Side-chain changes in a minibinder against an eRF1 domain-containing protein

The target was an eRF1 domain-containing protein from Ecdysozoa, possibly a single domain of it.

Target sequence: MNTFFNLMATEPARAFYGLKHIEMANEHLAIETLLLSDSLFRSNDIKQRKKYVNLVESIKEQGANVLIFSSMHPSGEQLSLLSGIAAILKFPLHELEDEDMSDSDDADENNESNKK

Starting binder sequence: SRVARRAIRQVRDLIRAVKREMKTASAATRDALSKVLMLLRMAIRAVRAEAGNPRKVIKLYRLFLNIAISMLEKSGEGPGILRLLRRYRAGLDN

Predicted structure:
Amino acid sequence: MNTFFNLMATEPARAFYGLKHIEMANEHLAIETLLLSDSLFRSNDIKQRKKYVNLVESIKEQGANVLIFSSMHPSGEQLSLLSGIAAILKFPLHELEDEDMSDSDDADENNESNKK
Amino acid sequence: SRVARRAIRQVRDLIRAVKREMKTASAATRDALSKVLMLLRMAIRAVRAEAGNPRKVIKLYRLFLNIAISMLEKSGEGPGILRLLRRYRAGLDN
Repeated sequence: MNTFFNLMATEPARAFYGLKHIEMANEHLAIETLLLSDSLFRSNDIKQRKKYVNLVESIKEQGANVLIFSSMHPSGEQLSLLSGIAAILKFPLHELEDEDMSDSDDADENNESNKK
Repeated sequence: SRVARRAIRQVRDLIRAVKREMKTASAATRDALSKVLMLLRMAIRAVRAEAGNPRKVIKLYRLFLNIAISMLEKSGEGPGILRLLRRYRAGLDN
């Protein structure tokens, strides 16, 4: 987890988390390393467990590394806060970055200081 | 939610403080603070995504604060920003 968090600070377009983003990254064959909490495989939700198993198999099939973290360790607990799934990408990917906070404010330039 | 709004406001204050410090910083300090800036931007996104869950918002905000604090402690850069990050983290315990 420390390596992933360091990557978030240094190369953020290569540090993804959340199932939706990981699925999108996998479709672009962009995943270098997949990080998972083992709690995803112990969930009582059978559909969710099958979804993660299938995703892992797809990612392994493409030659990516898969790292599984124990939810009983602090690193696995931190990963669970990020939805239990994260990835380090081979190359930057901005497919789902259209967040209203960063793009809108930068493009508008009149939100905080100019409105007076 | 009030918890999410407060967290976002604090993160915005931190971003503003980091940007101000970067304007007059040395290259080494500027490099360290640019990393903190990226973490704070990610923190806003994470908190907004979980705005309906106040307990998770607090845990996420604390996580990002801890990452930023650890990075500055390791680098030895940005003591003013480090103090501010620690102050905001301490506020979450109240």

All structures and binding outcomes described here were computed, and none was measured in an experiment.

The first variant, L60I in binder helix 3, was predicted to stabilize the complex greatly and became the incumbent, the design on which further changes were made. The starting binder could not be placed reliably on the target, whereas this one settled with I60 against target L81. Isoleucine is as large as leucine but branches closer to the backbone, so the gain probably came from shape.

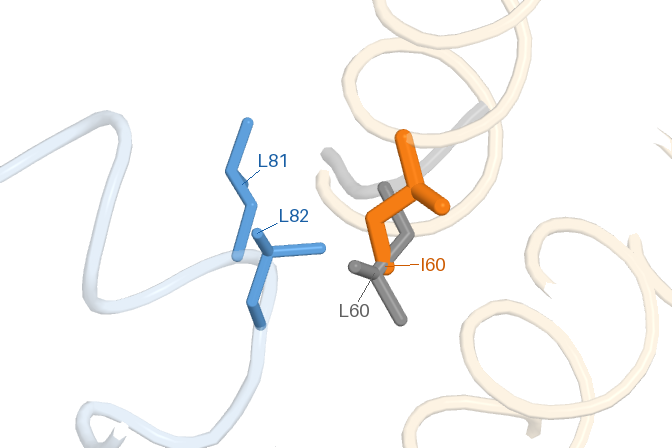
L60I near target L81 and L82, with the old side chain in gray, the new one in orange and target residues in blue. Only one of the repeated predictions is pictured each time, with dashes for its possible hydrogen bonds; the text counts only contacts that most of the models share.

R12K/K74R came out far ahead in the prediction, and both changes were carried forward. In helix 1, R12 had grazed target D100, S104 and D108, while K12 grazed only D108. In helix 3, K74 had scarcely reached target N6, but R74 hydrogen-bonded to it. The binder also shifted, bringing its M71 against target P12. Arginine's longer reach may have helped, although neither change could be credited alone.

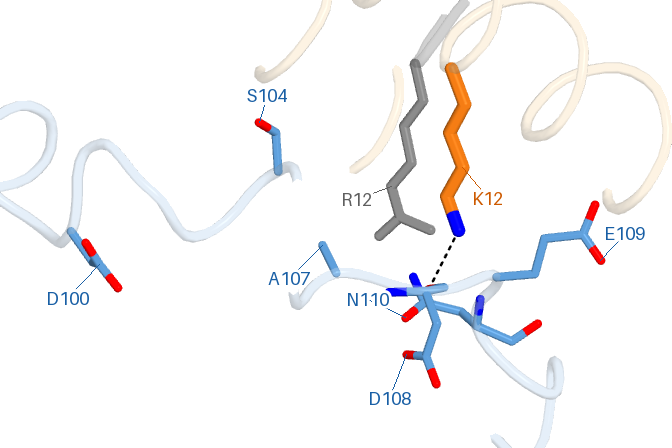
R12K beside target D100, S104 and D108.

K12Y was predicted to impair binding and was dropped. The tyrosine rested on target S104 in place of lysine's faint contact with D108. As the pose moved, binder M38 met target E97, binder R45 formed a salt bridge with target D100, and binder M42 left target P12 for F16. Losing the P12 contact, or a positive charge near this acidic stretch, may have outweighed the additions.

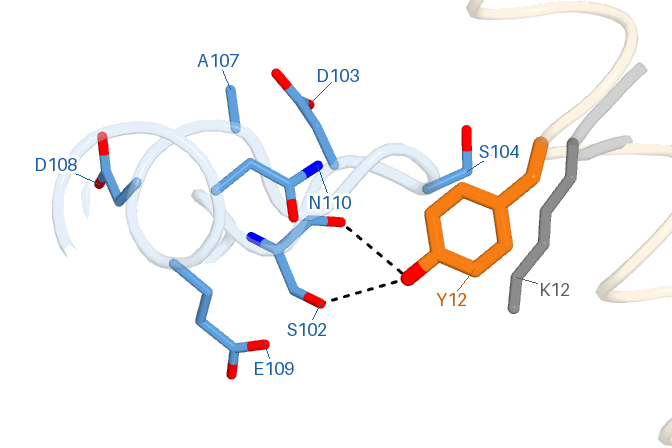
K12Y with target S104, D108 and their neighbors.

With A46G in helix 2, the modelled interface deteriorated sharply. Alanine had both packed against target Y17 and made a backbone hydrogen bond to it, and glycine kept only the bond. In the shifted pose, binder R45 lost its hold on Y17 and binder M42 left target P12, despite new contacts with target F16, L82 and E97. The methyl group probably helped seat the tyrosine, and glycine may also have loosened the helix. A46 stayed.

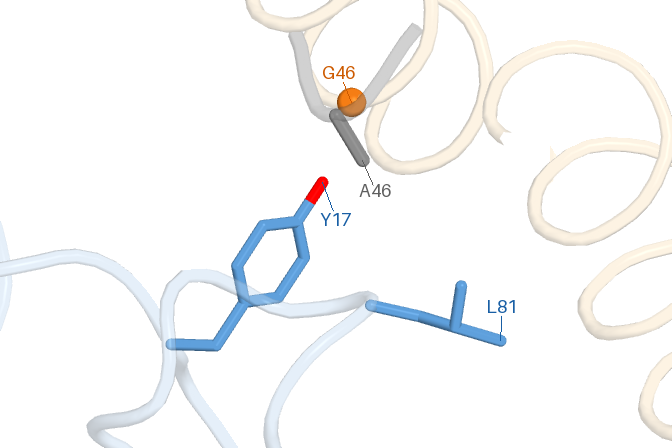
A46G near target Y17 and L81.

M71S in helix 3 was predicted to improve binding, giving a new incumbent. Methionine had lain against target A9 and P12. Serine gave up P12 but stayed against A9 and hydrogen-bonded to its backbone, while a shift in pose brought binder K35 onto target T10. A short hydroxyl-bearing side chain plausibly suited a surface where the target's backbone was within reach.

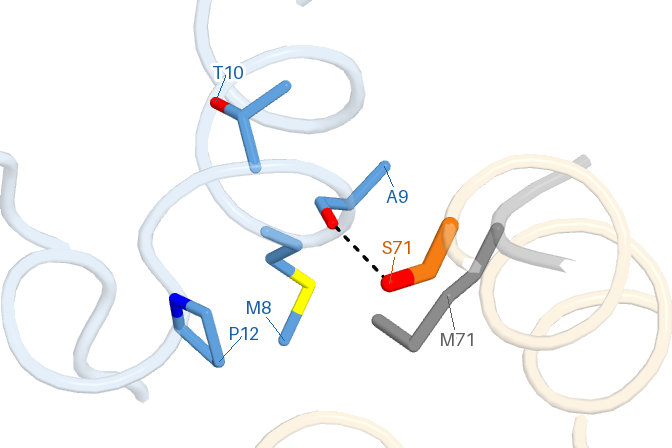
M71S facing target M8, A9, T10 and P12.

K12R/R74Q left predicted binding about the same and was not adopted. Binder K12 had by now come to lie against target S102, hydrogen-bonding to its backbone and forming a salt bridge with D105. R12 paired with target D106 and E109 instead, suggesting that this acidic stretch offered alternative partners. Binder Q74 lost arginine's packing on target T10 but kept the hydrogen bond to N6, so a charge at position 74 appeared dispensable.

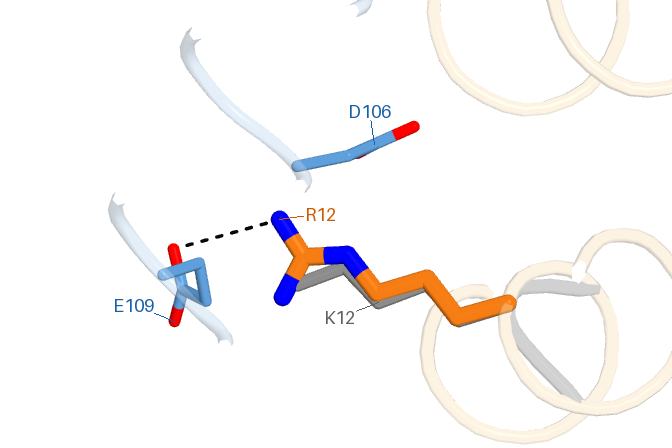
K12R near target D106 and E109, with the old binder laid onto the new pose.

S71W was predicted to destabilize the complex severely, and serine was retained. Where S71 had fitted against target A9 and bonded to its backbone, the tryptophan variant had no dependable placement at all. The rigid indole may have been too bulky for so close an approach, though there were no contacts to confirm this.

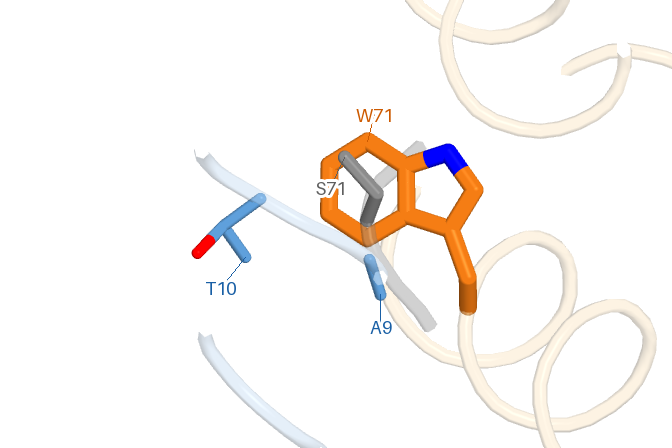
S71W beside target A9 and T10.

K19H/S71L came out roughly level in the prediction, so the incumbent stood. Neither lysine nor histidine at binder position 19 touched the target consistently. L71 exchanged serine's hydrogen bond for packing on target P12 as well as A9, and the pose shifted, taking binder K35 off its packing with target T10. Nonpolar contact may have compensated for the bond, which suggested that position 71 did not strictly need to be small or polar.

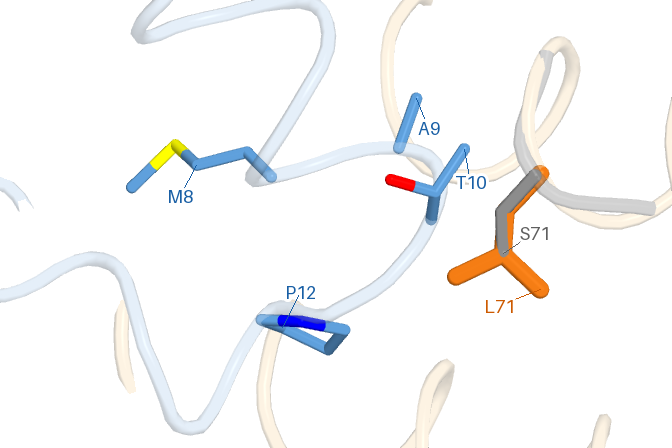
S71L with target M8, A9, T10 and P12.

V47I in helix 2 made no appreciable difference to the modelled interface and was not kept. Neither side chain had a lasting contact with the target, so the extra carbon presumably had little to act on.

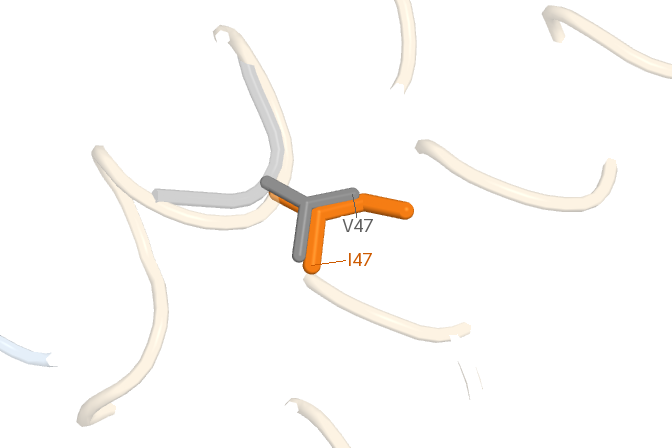
V47I, with no target residue near enough to be drawn.

K12R on its own left predicted binding essentially unchanged, and lysine remained. Arginine gave up the contacts with target S102 and D105 and only brushed D108, while binder K59 gained a salt bridge with target E77. A positive charge at position 12 seemed to matter more than its exact partner. This also hinted that K74R had driven the earlier gain from R12K/K74R, although the surrounding design had since changed.

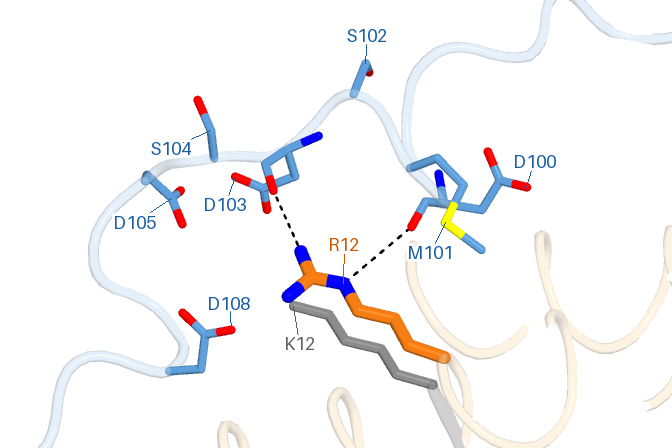
K12R alongside target S102, D105, D108 and nearby residues.

K19R/L63S was predicted to diminish binding and was set aside. In helix 1, R19 reached target D105, where lysine had made no steady contact. In helix 3, L63 had packed against target F5, which serine hardly reached. Stripping a hydrophobic partner from an aromatic ring was the likelier cause, but the two changes were not tested separately.

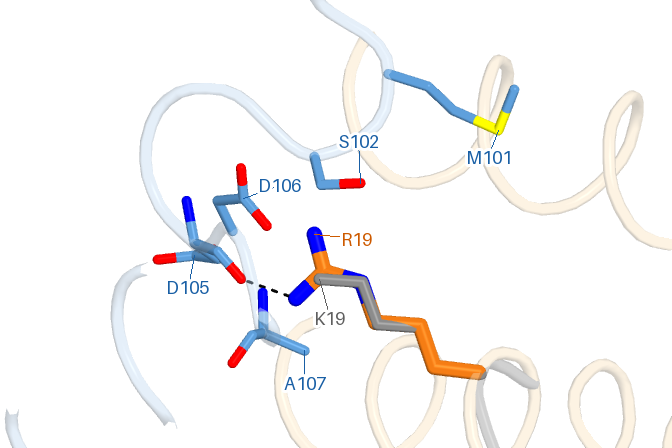
K19R near target S102, D105 and D106, with the old binder superimposed on the new pose.

I60W/S71N came out far behind the incumbent in the prediction. I60 had rested on target L81 and S71 on target A9, but the variant could not be positioned with confidence. Since even leucine had fared poorly at position 60, a much larger tryptophan was a reasonable suspect, though asparagine at 71 could also have contributed.

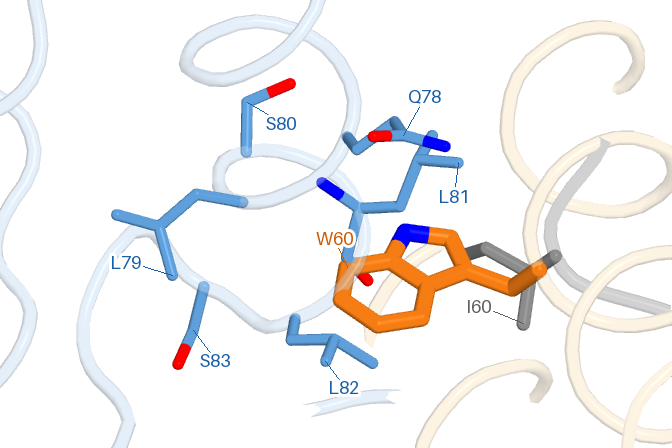
I60W among target residues Q78 to S83, with the variant laid onto the earlier design's pose.

The modelled interface deteriorated with K56L/K59H, and both lysines were kept. These helix 3 residues had each packed against target L81. H59 maintained that contact, whereas L56 only skimmed it. Lysine's long carbon chain can serve as a packing surface, so leucine may have lacked the reach. The loss of positive charge against an acidic target was another possible cause, and neither change was isolated.

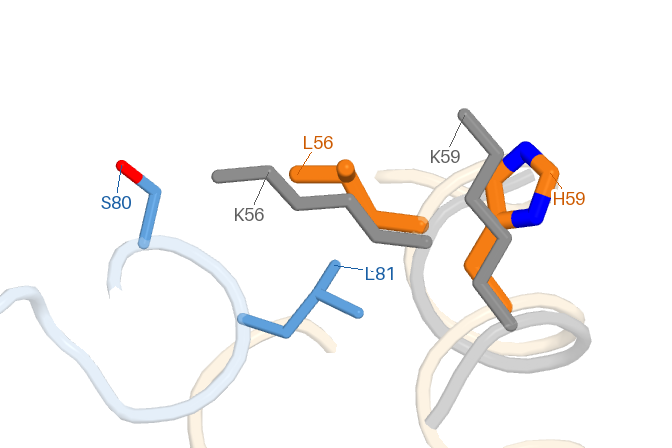
K56L and K59H beside target S80 and L81.

R45L in helix 2 was predicted to impair binding greatly and was rejected. Arginine had packed against target Y17 and H21 while hydrogen-bonding to H21 and to the backbone of Y17. Leucine made only glancing contact with either. The site appeared to need both arginine's length and its polar tip, neither of which leucine could supply.

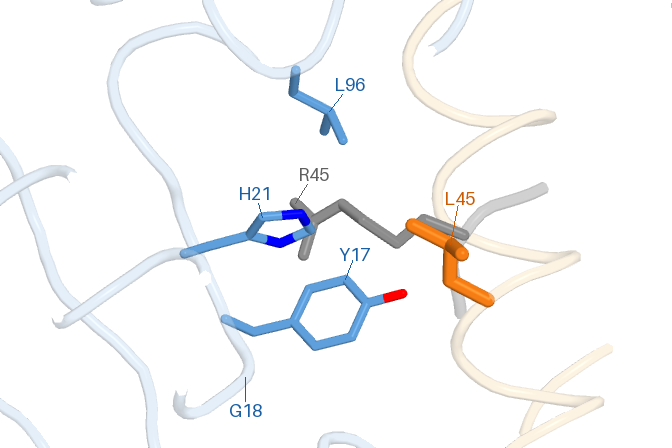
R45L facing target Y17, G18, H21 and L96.

M38R/R74Q finished about even with the incumbent in the prediction and did not replace it. In helix 2, R38 preserved methionine's packing on target P12 and A13, extended to F16 and E97, and hydrogen-bonded to the backbone of P12 and A15. Binder R41 gained contacts with target D98 and D100. However, binder M42 moved from target P12 to M8, and Q74 again held target N6 but lost T10. Gains and losses may have cancelled.

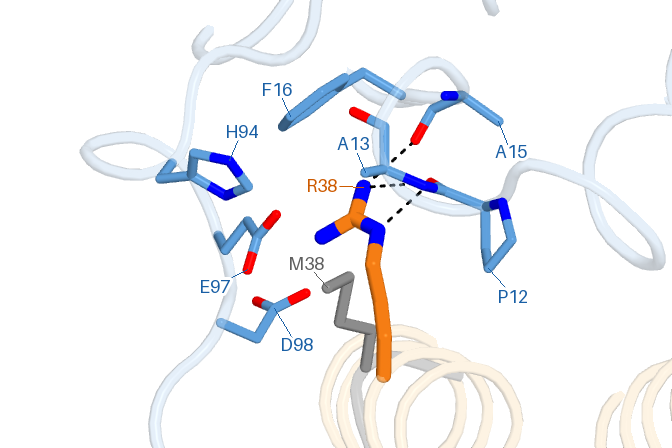
M38R with target P12, A13, A15, F16 and E97.

I8V in helix 1 had little effect on the predicted stability of the complex, and isoleucine stayed. The shorter valine lost the contact with target D105. A nonpolar side chain against a charged aspartate had probably contributed little.

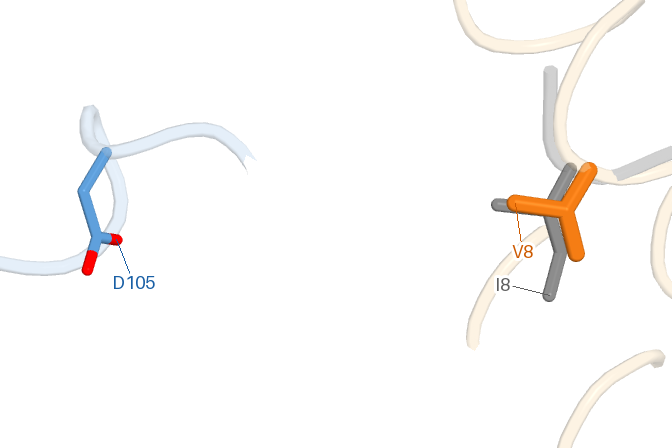
I8V next to target D105.

M38Y was predicted to diminish binding sharply and was discarded. Like methionine, tyrosine packed against target P12 and A13, and it added E97, while binder M42 moved from target P12 to M8. The same M42 movement had been tolerated in M38R/R74Q, so the contacts did not explain the result. A rigid ring may have fitted less well than a flexible chain.

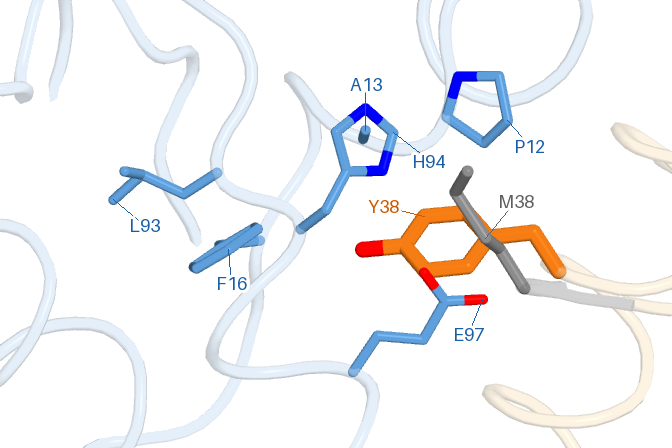
M38Y near target P12, A13, F16 and E97.

M42E in helix 2 fell far behind in the prediction. Methionine had spanned target P12 and Y17, whereas glutamate packed and hydrogen-bonded only with Y17. The pose shifted, binder L39 also lost P12, and binder R45 lost Y17, although helix 3 gained contacts with target E77 and L82. Placing a carboxylate in this largely nonpolar patch probably carried a desolvation cost and unsettled its neighbors.

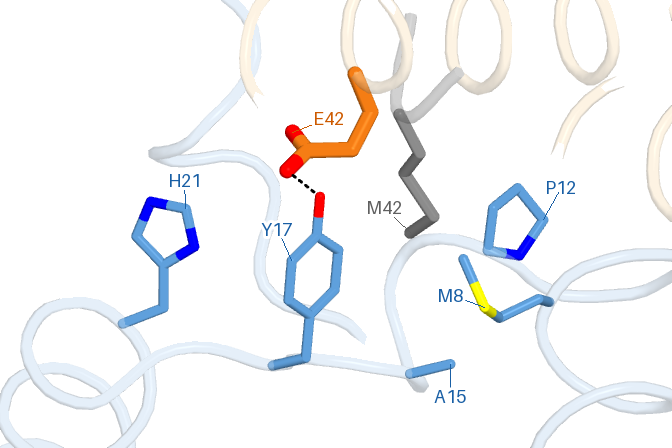
M42E among target M8, P12, A15, Y17 and H21.

The best design overall was therefore the incumbent carrying R12K/L60I/M71S/K74R. It had a confidently modelled interface and was predicted to bind far better than the start.

Final binder sequence: SRVARRAIRQVKDLIRAVKREMKTASAATRDALSKVLMLLRMAIRAVRAEAGNPRKVIKIYRLFLNIAISSLERSGEGPGILRLLRRYRAGLDN

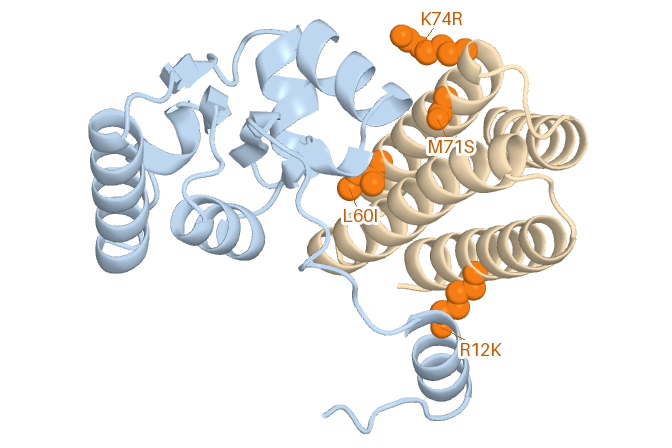
The whole final complex, with the target in pale blue, the binder in pale orange and side chains that differ from the start as orange spheres.

Against this target, the predictions favored a hydrophobic face on binder helices 2 and 3, supported by hydrogen bonds. On helix 3, that meant isoleucine at 60 against target L81, assisted by lysines at 56 and 59, and a nonpolar residue such as leucine at 63 against target F5. Binder F64 and I67 extended this face but were never varied. Serine suited position 71, with leucine apparently tolerated, and arginine or glutamine at 74 could hydrogen-bond to target N6.

On helix 2, the predictions favored methionine at 42 across target P12 and Y17, arginine at 45 reaching target Y17 and H21, alanine at 46 against Y17, and a flexible chain at 38. Helix 1 was more forgiving, with either lysine or arginine at 12 serving near the target's acidic tail. The choices to avoid were aromatic rings at binder positions 12, 38, 71 and probably 60, leucine at 45 or 60, glutamate at 42, glycine at 46, and probably a small polar residue at 63.